Student: The target is the DUF2200 domain-containing protein from Cyclobacterium qasimii: MHQVIEWLTGYDEKQQQALIASKATFETFFQQATLNPNVHLIKGLICGYRVEEITNQLTQQVRWLNKLVDELAKGKKMEKIMRVN

The starting antibody Fv, with each chain numbered sequentially: VH: DVQLQESGPSLVKPSQTLSLTCSVTGDSILVLTSSWIRKFPGNRLEYMGYVKSSGSTYYNPSLKSRISITRDTSKNQYYLDLNSVTTEDTATYYCANRSLSYWGQGTLVTVSA VL: DIVLTQSPATLSVTPGNSVSLSCRASQSIYIMLHWYQQKSHESPRLLIKYARWSVSGIPSRFSGSGSGTDFTLSINSVETEDFGMYFCQQAYSEPLTFGGGTKLEIK

Predicted complex (target, then binder):
């Protein structure tokens, strides 16, 4: 779990734990995130919507996270989840 | 809010090591990774590298392993060392967080005999 | 290294008019472009991230557009405090690189 979050957001495990302990909102959590340059390779459906087609800034970031976590929960290999160009 | 401040000598002689400190105050969770950027005369900006809270580093290959970026977690301080400087290293040096959304005020370092 | 070419190098404008600043990347960087303002004797200030995303505390007259290789920063109704340097920065590939800047000055 923490490796997927770090790949997406740039937050290491220590930063993730601190943000969770502070009960940060998703807006606060993503405000200072350093997005992985390969986020454009995150494609497909989550909750009935294609993530690559979402235009709202915060919604897309949250749906990127949900998509990757869903893939992890379904047993996708970490190398496939952490997109490479 | 978080504040970053660079400190160190403003004049360094050629062939010496340029050493700077970045001090972080305020909400330090926002700057657990510190980046260094420099601005040359003529407004050219160069990204130098970063260090993560874990100690992991990235260095711009253009600096040819002359660069070292380290940290002291007990002091909320980050350090830049640039070895074997020449007059071409004269620049304003900034520290920043990883996303480059928080910047220090900058410190001018002149390399001159 | 990814080269960012900013144009024009200097842009003279009368306050109240609108301007557009260009940044062109040497290869596709998708949306991975940020815009900064730097006034005299100040540190860079993040204006726009990821080509078009707003930054908290930045006036709404600043907006960004583009993807791939061609990017634009727009300033609607320029105010006197907007004069200074503007830089683009790519966040797609290490090393991170900056454009050469556009100077916005009073006409």
């Amino acid at each position: 779990m923490h490796q997927v979050i770090e790949w997406l957001t740039g937050y290491d495990e220590k930063q993730q734990q601190a943000l969770i302990a502070s009960k940060a909102t998703f807006e606060t959590f993503f405000q200072q995130a350093t997005l992985n340059p390969n986020v454009h390779l995150i494609k497909g459906l989550i909750c009935g919507y294609r993530v690559e087609e979402i235009t709202n800034q915060l919604t897309q970031q949250v749906r990127w996270l949900n998509k990757l976590v869903d893939e992890l929960a379904k047993g996708k290999k970490m190398e496939k989840i952490m997109r490479v160009n | 809010d978080v504040q970053l401040q660079e400190s160190g000598p403003s004049l360094v002689k050629p062939s010496q090591t340029l050493s700077l400190t970045c001090s972080v105050t305020g909400d330090s969770i926002l700057v657990l990774t510190s980046s260094w950027i420099r601005k040359f005369p003529g407004n050219r900006l160069e990204y130098m590298g970063y260090v993560k809270s874990s100690g992991s580093t990235y260095y711009n290959p253009s600096l040819k392993s002359r660069i070292s970026i380290t940290r002291d977690t007990s002091k909320n301080q980050y350090y830049l060392d640039l070895n074997s400087v020449t007059t071409e290293d004269t620049a304003t040096y900034y520290c920043a967080n990883r996303s480059l959304s928080y910047w220090g005020q900058g410190t001018l370092v002149t390399v001159s005999a | 290294d990814i080269v960012l070419t900013q144009s024009p190098a200097t842009l003279s404008v009368t306050p109240g008019n609108s301007v557009s600043l260009s940044c062109r990347a040497s290869q596709s960087i998708y949306i991975m472009l940020h815009w900064y303002q730097q006034k005299s004797h100040e540190s860079p200030r993040l204006l726009i991230k990821y080509a078009r995303w707003s930054v908290s505390g930045i006036p709404s007259r600043f907006s960004g557009s583009g993807s791939g290789t061609d990017f634009t920063l727009s300033i609607n109704s320029v105010e006197t405090e907007d004069f200074g340097m503007y830089f683009c920065q790519q966040a797609y590939s290490e090393p991170l690189t900056f454009g050469g800047g556009t100077k916005l000055e009073i006409k």

Tutor: All structures and binding effects here are inferred by computation, not observed.

Student: The first round makes heavy Asn97Ser, heavy Ser101Gly and light Tyr30Leu. Both heavy residues hydrogen-bond to target Gln32, and Tyr30 lies against target His40. Briefly, what happens to predicted binding?

Tutor: It is badly impaired, and no reliable pose emerges. Shortening both partners of Gln32 may cost their hydrogen bonds.

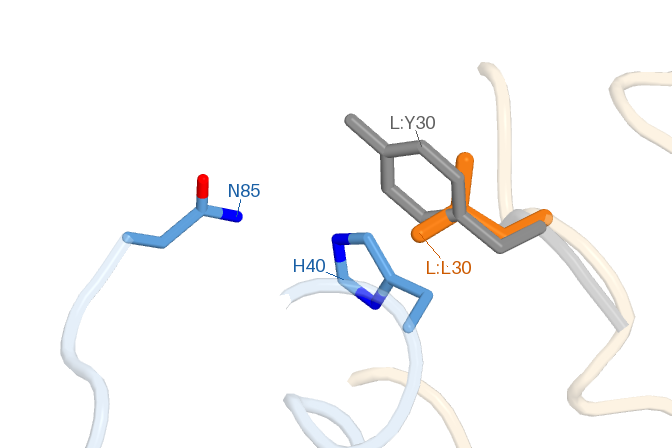
Light Tyr30Leu near target His40 and Asn85, with the old side chain gray, the new orange and target residues blue. The close-ups each come from a single predicted structure, whose polar contacts are dashed; the discussion ignores those that don't recur across predictions.

Student: Take heavy Asn97Asp, light Tyr50Trp and light Arg52Lys. Asn97 bonds to target Gln32, Tyr50 rests on target Leu35 and bonds to its backbone, and Arg52 grazes target Thr55. Would you expect a looser hold?

Tutor: Yes, much looser, with the placement uncertain. Tryptophan lacks tyrosine's hydroxyl and aspartate cannot donate a hydrogen bond; either could matter.

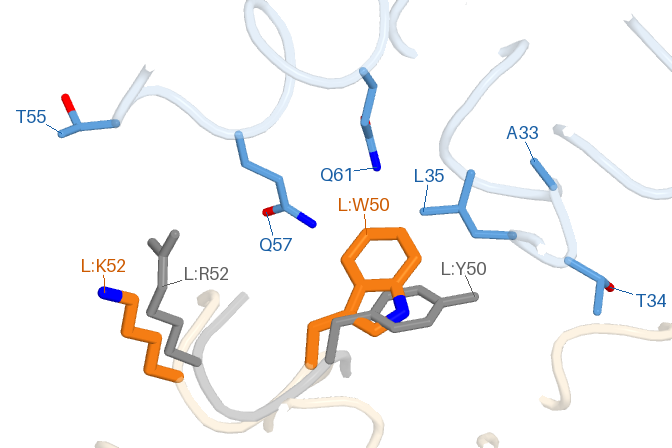
Light Tyr50Trp and Arg52Lys near target Leu35 and Thr55.

Student: Heavy Tyr102 touches target Gln32, light Tyr30 target His40, and light Trp53 target Leu35, Gln57, Gln61 and Trp64. Is predicted binding worse or better with Tyr102His, Tyr30Ser and Trp53Leu?

Tutor: Far worse, without a trustworthy pose. Each large ring gives way to something smaller, probably sacrificing packing.

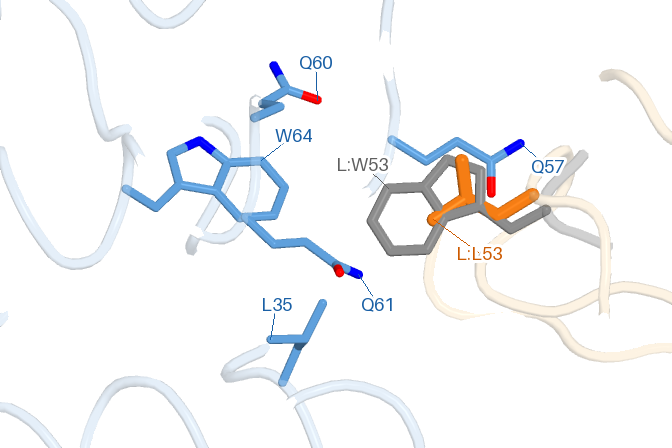
Light Trp53Leu near target Leu35, Gln57, Gln61 and Trp64.

Student: Heavy Ser28 and Val31 in CDR-H1 make no steady contact, while light framework Lys49 bonds to target Gln31's backbone. How does Ser28Leu, Val31Ile and Lys49Gln stack up against the current lead?

Tutor: Ahead in predicted binding, so all three carry forward. Leu28 and Ile31 brush target Gln32, and Gln49 keeps its bond while packing against Gln31. Heavy Ser99 gains a bond to Gln32's backbone. Closer fit may outweigh the losses: heavy Lys52's salt bridge to target Glu6, and hydrogen bonds from heavy Asn97 and Arg98.

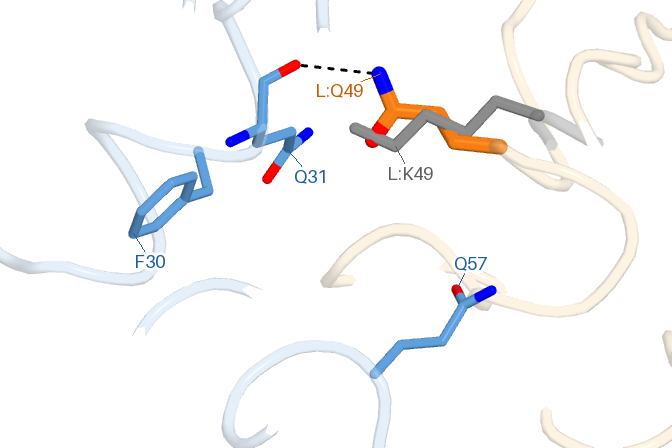
Light Lys49Gln near target Phe30, Gln31 and Gln57.

Student: Next come heavy Ser53His, light Trp53Leu and light Tyr92Phe. Ser53 grazes target Asp12, Trp53 now lies against target Phe30, Gln57, Leu58 and Gln61, and Tyr92 covers target Pro37 and bonds to Asn85. The predicted effect?

Tutor: Binding is severely impaired, with no dependable pose. Leucine offers less surface, and phenylalanine lacks the hydroxyl that likely reaches Asn85.

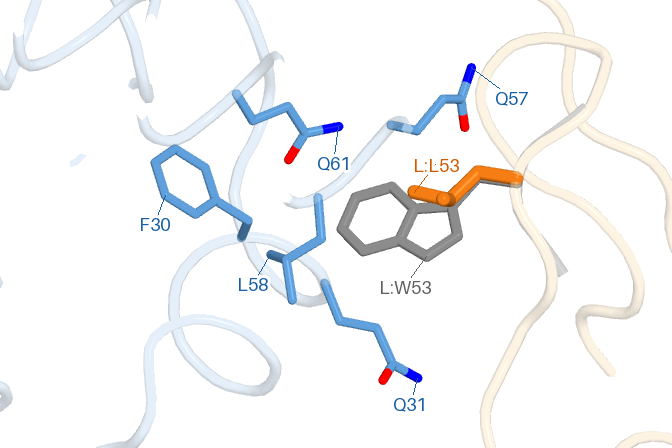
Light Trp53Leu, laid onto the earlier design's pose, near target Phe30, Gln57, Leu58 and Gln61.

Student: Heavy Leu28 skims target Ser22 and Gln32, heavy Ser99 bonds to Gln32's backbone, and light Ser56 skims target Glu27 and Gln31. Would you expect Leu28Ile, Ser99Phe and Ser56Tyr to loosen the hold?

Tutor: Yes, greatly, and the pose is unresolved. Rings replacing small serines may crowd the interface.

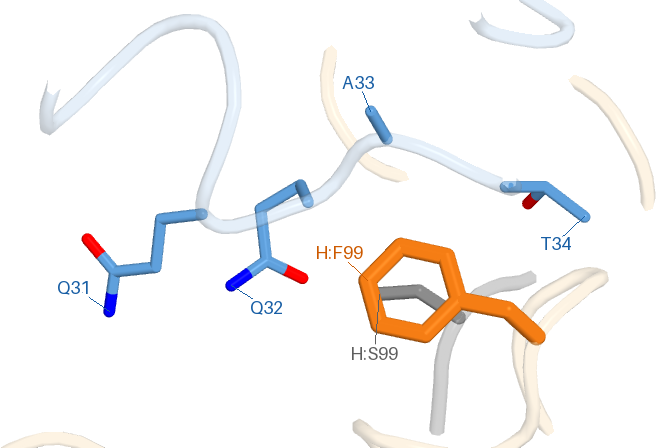
Heavy Ser99Phe near target Gln32 and Thr34.

Student: Consider heavy Ser53Thr, heavy Ser101Asp and light Trp53Leu. Ser53 grazes target Asp12, Ser101 grazes target Gln31 and Gln32, and Trp53 meets the Gln57 helix. Is predicted binding worse or better?

Tutor: Much worse, with no convincing pose. Trp53Leu keeps recurring in large losses, suggesting the broad ring matters, though it never changes alone.

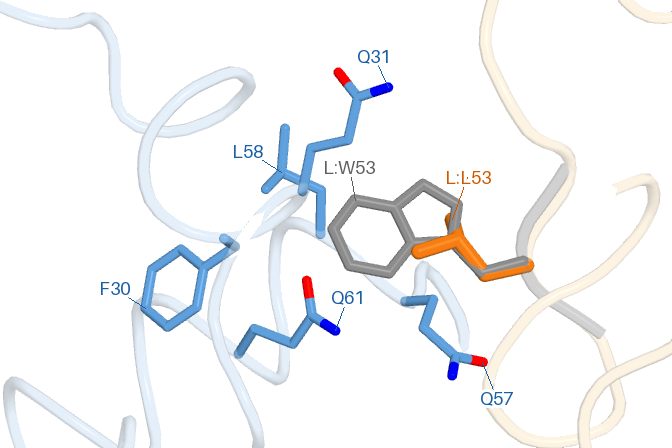
Light Trp53Leu near target Phe30, Gln57, Leu58 and Gln61.

Student: Heavy Lys52 hardly reaches target Glu6, while heavy Ser99 and Tyr102 flank target Gln32. How does Lys52His, Ser99Thr and Tyr102Trp compare with the current lead?

Tutor: Far behind in predicted binding. His52 brushes target Asp12 and Gln15, and Trp102 still meets Gln32. Thr99 contacts target Thr34 instead of Gln32, perhaps because its branch fits poorly.

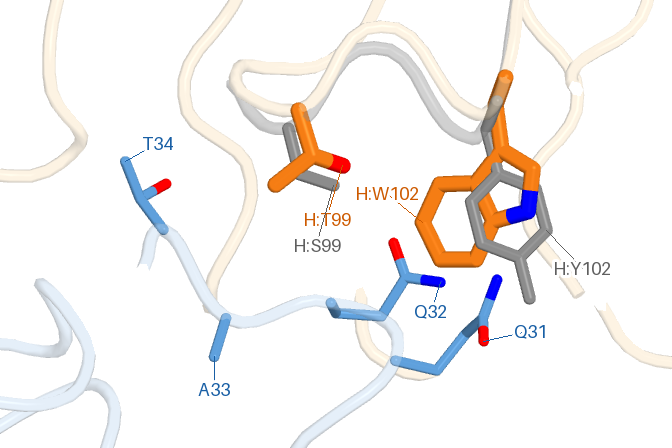
Heavy Ser99Thr and Tyr102Trp near target Gln32 and Thr34.

Student: Now light Gln49Thr, Arg52Asn and Tyr92Leu. Gln49 bonds to target Gln31's backbone, Arg52 grazes target Gln57, and Tyr92 engages target Pro37 and Asn85. What is the forecast for binding?

Tutor: Heavily impaired, with no reliable placement. The shorter side chains may fall short of their partners.

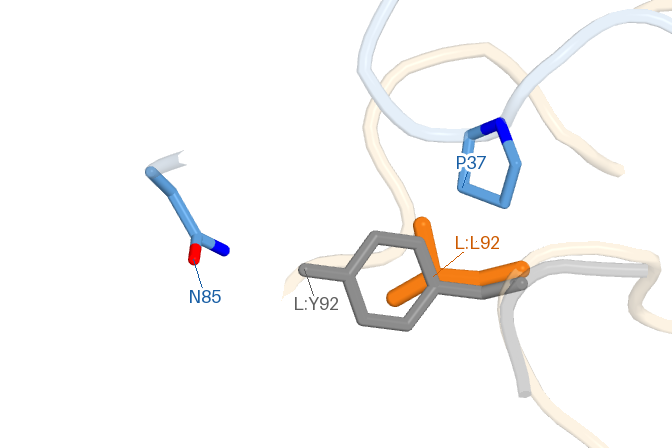
Light Tyr92Leu near target Pro37 and Asn85.

Student: Heavy Ile31 and Asn97 only skim target Gln32, as light Arg52 does target Gln57. Would you expect Ile31Thr, Asn97Leu and Arg52Leu to loosen the hold?

Tutor: Yes, sharply, leaving the pose in doubt. Such faint contacts don't explain so large a drop.

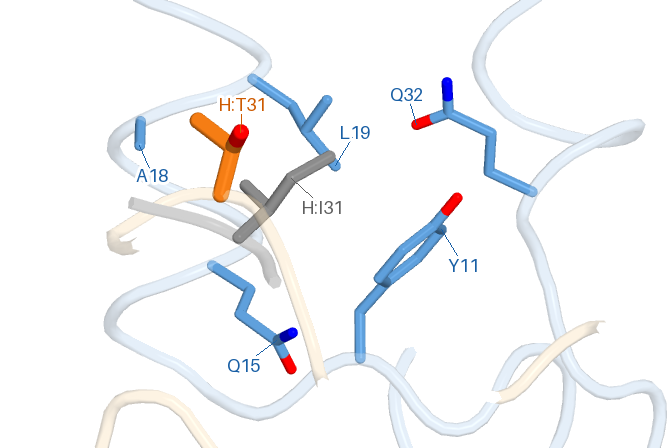
Heavy Ile31Thr near target Gln15, Leu19 and Gln32.

Student: Heavy Leu28 brushes target Ser22 and Gln32, light Tyr30 rests on target His40, and light Ser56 brushes target Glu27 and Gln31. Is predicted binding worse or better with Leu28Phe, Tyr30His and Ser56Thr?

Tutor: Neither; it is about the same, and the current lead stays. His30 adds a hydrogen bond to His40, Thr56 bonds to Gln31, and heavy Ile29 meets target Leu19, but Phe28 loses steady contact. These changes may offset one another.

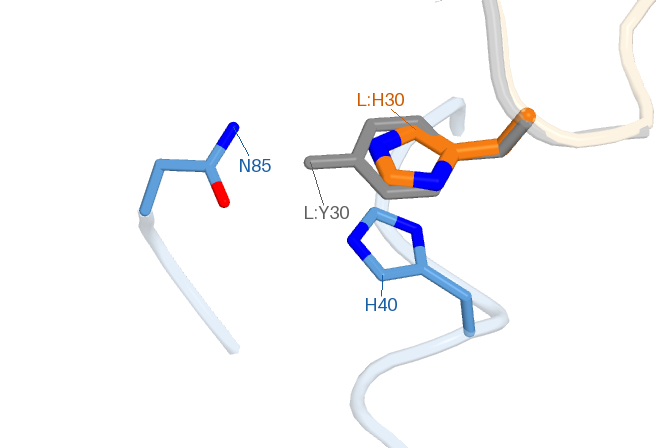
Light Tyr30His near target His40 and Asn85.

Student: Then heavy Leu32Asn, Ser99Phe and Ser101Met. Leu32 grazes target Gln15, Ser99 bonds to target Gln32's backbone, and Ser101 grazes target Gln31 and Gln32. How does this stack up?

Tutor: Far behind in predicted binding. Asn32 still grazes Gln15, Met101 meets Gln31, and Phe99 lies against target Thr34. Heavy Arg98 gains a bond to Gln32, but heavy Tyr102 loses its packing there. Added bulk may distort CDR-H3's fit.

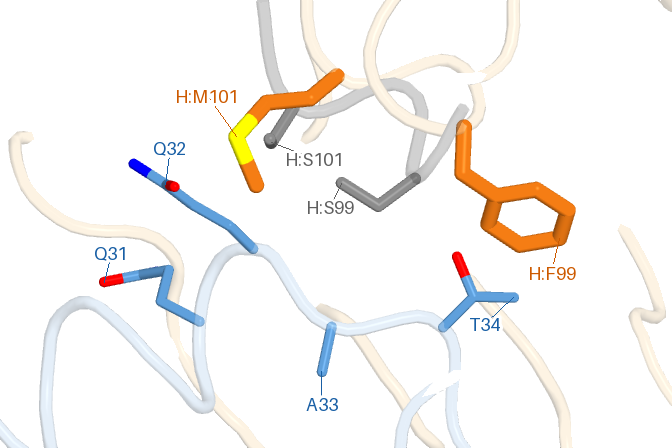
Heavy Ser99Phe and Ser101Met near target Gln31, Gln32 and Thr34.

Student: Heavy Thr33 bonds to target Gln15, heavy Ser101 skims target Gln31 and Gln32, and light Tyr30 touches target His40. Briefly, Thr33Glu, Ser101Asn and Tyr30His, and predicted binding?

Tutor: They improve it, making a new current lead. Asn101 bonds to Gln31's backbone, heavy Asn97 regains its bond to Gln32, and His30 stays against His40. Glu33 keeps the Gln15 bond, though near like-charged target Asp12. The CDR-H3 bonds may outweigh that repulsion and the backbone bonds lost by light Gln49 and Tyr50.

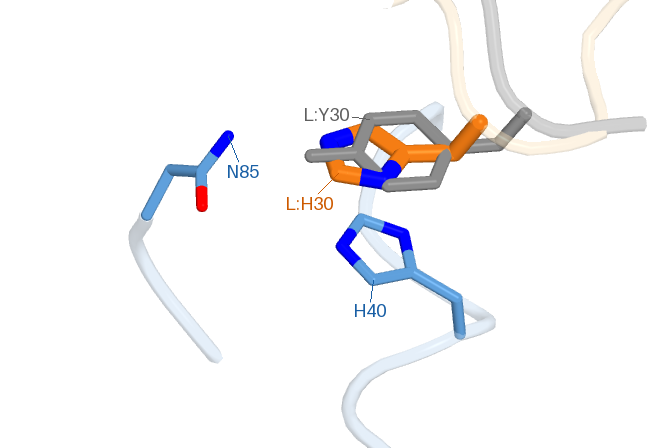
Light Tyr30His near target His40 and Asn85.

Student: Heavy Leu32 now grazes target Gln32, heavy Ser99 bonds to Gln32's backbone, and light Ile31 grazes target Val39. Would you expect Leu32Phe, Ser99Ala and Ile31Met to loosen the hold?

Tutor: No, it is predicted to tighten, and all three are kept. Phe32 remains peripheral, while Ala99 packs against Gln32 without the bond. Flexible Met31 reaches target Trp64, a plausible hydrophobic gain, and heavy Tyr102 adds packing on target Gln31. At heavy 99, smallness seems more important than a hydroxyl.

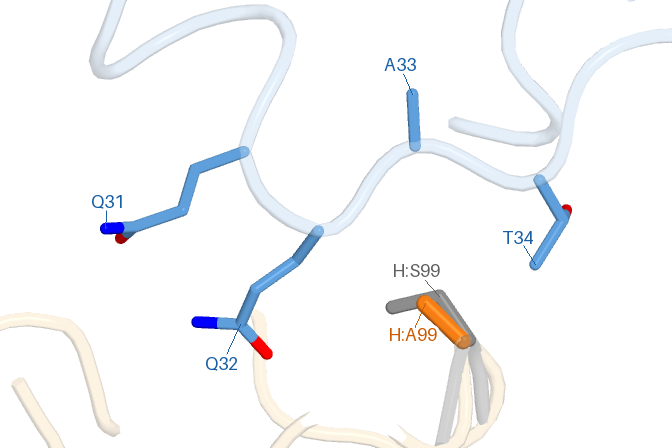
Heavy Ser99Ala near target Gln31 and Gln32.

Student: Heavy Leu30 skims target Ala18, heavy Asn97 bonds to target Gln32, and light Arg52 now bonds to target Gln60. Is predicted binding worse or better with Leu30Lys, Asn97Leu and Arg52Lys?

Tutor: Far worse, with no credible pose. Leucine's side chain cannot hydrogen-bond, and lysine may not match arginine's reach.

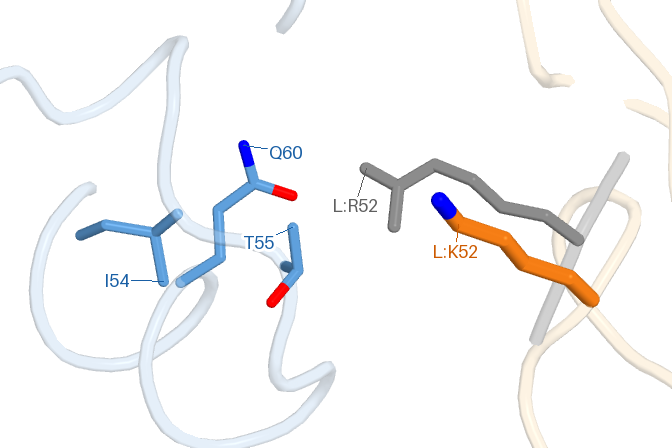
Light Arg52Lys near target Thr55 and Gln60.

Student: Heavy Asn97 bonds to target Gln32, heavy Asn101 to target Gln31's backbone, and light Tyr92 to target Asn85 while covering Pro37. How does Asn97Ser, Asn101Val and Tyr92Leu fare against the current lead?

Tutor: Far behind in predicted binding. Ser97, Val101 and Leu92 merely brush Gln32, Gln31 and Pro37, respectively. The vanished hydrogen bonds are a likely cause, and heavy Ile31 and light Gln49 lose contacts too.

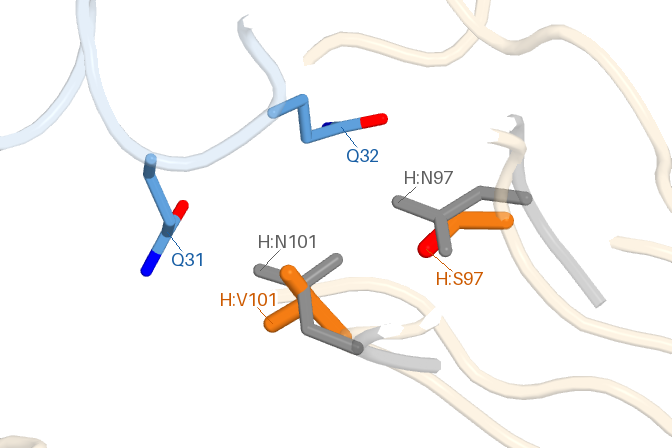
Heavy Asn101Val and Asn97Ser near target Gln31 and Gln32.

Student: Which design is best overall?

Tutor: The one from round fourteen, which also carries the replacements from rounds four and thirteen. Its interface is confidently modelled, and its predicted binding far exceeds the starting design's: VH: DVQLQESGPSLVKPSQTLSLTCSVTGDLILIFESSWIRKFPGNRLEYMGYVKSSGSTYYNPSLKSRISITRDTSKNQYYLDLNSVTTEDTATYYCANRALNYWGQGTLVTVSA VL: DIVLTQSPATLSVTPGNSVSLSCRASQSIHMMLHWYQQKSHESPRLLIQYARWSVSGIPSRFSGSGSGTDFTLSINSVETEDFGMYFCQQAYSEPLTFGGGTKLEIK

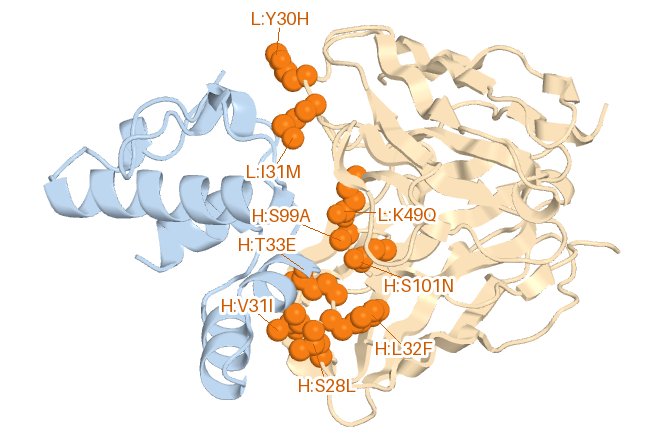
The final complex, target pale blue and binder pale orange, with side chains differing from the start as orange spheres.

Student: So what does this target want from a binder?

Tutor: Replacements always come in groups, so individual credit is an inference. Around target Gln31 and Gln32, the predictions favor hydrogen-bonding amides at heavy 97 and 101, a small residue at heavy 99, and tyrosine at heavy 102. Nearby, heavy Ile31 supplies packing on target Gln15 and Leu19.

On the light chain, they favor broad Trp53 against the target's Gln57 to Trp64 helix, with Met31 reaching Trp64 and long, polar Gln49 and Arg52 bonding to Gln57 and Gln60. Tyr50 and Tyr92 combine ring packing with hydrogen bonds, at target Leu35 and at Pro37 and Asn85. Histidine or tyrosine at light 30 suits target His40.

The predictions argue against enlarging heavy 99, shrinking light Trp53, or replacing heavy Asn97, light Arg52 or light Tyr92, even with a close chemical relative.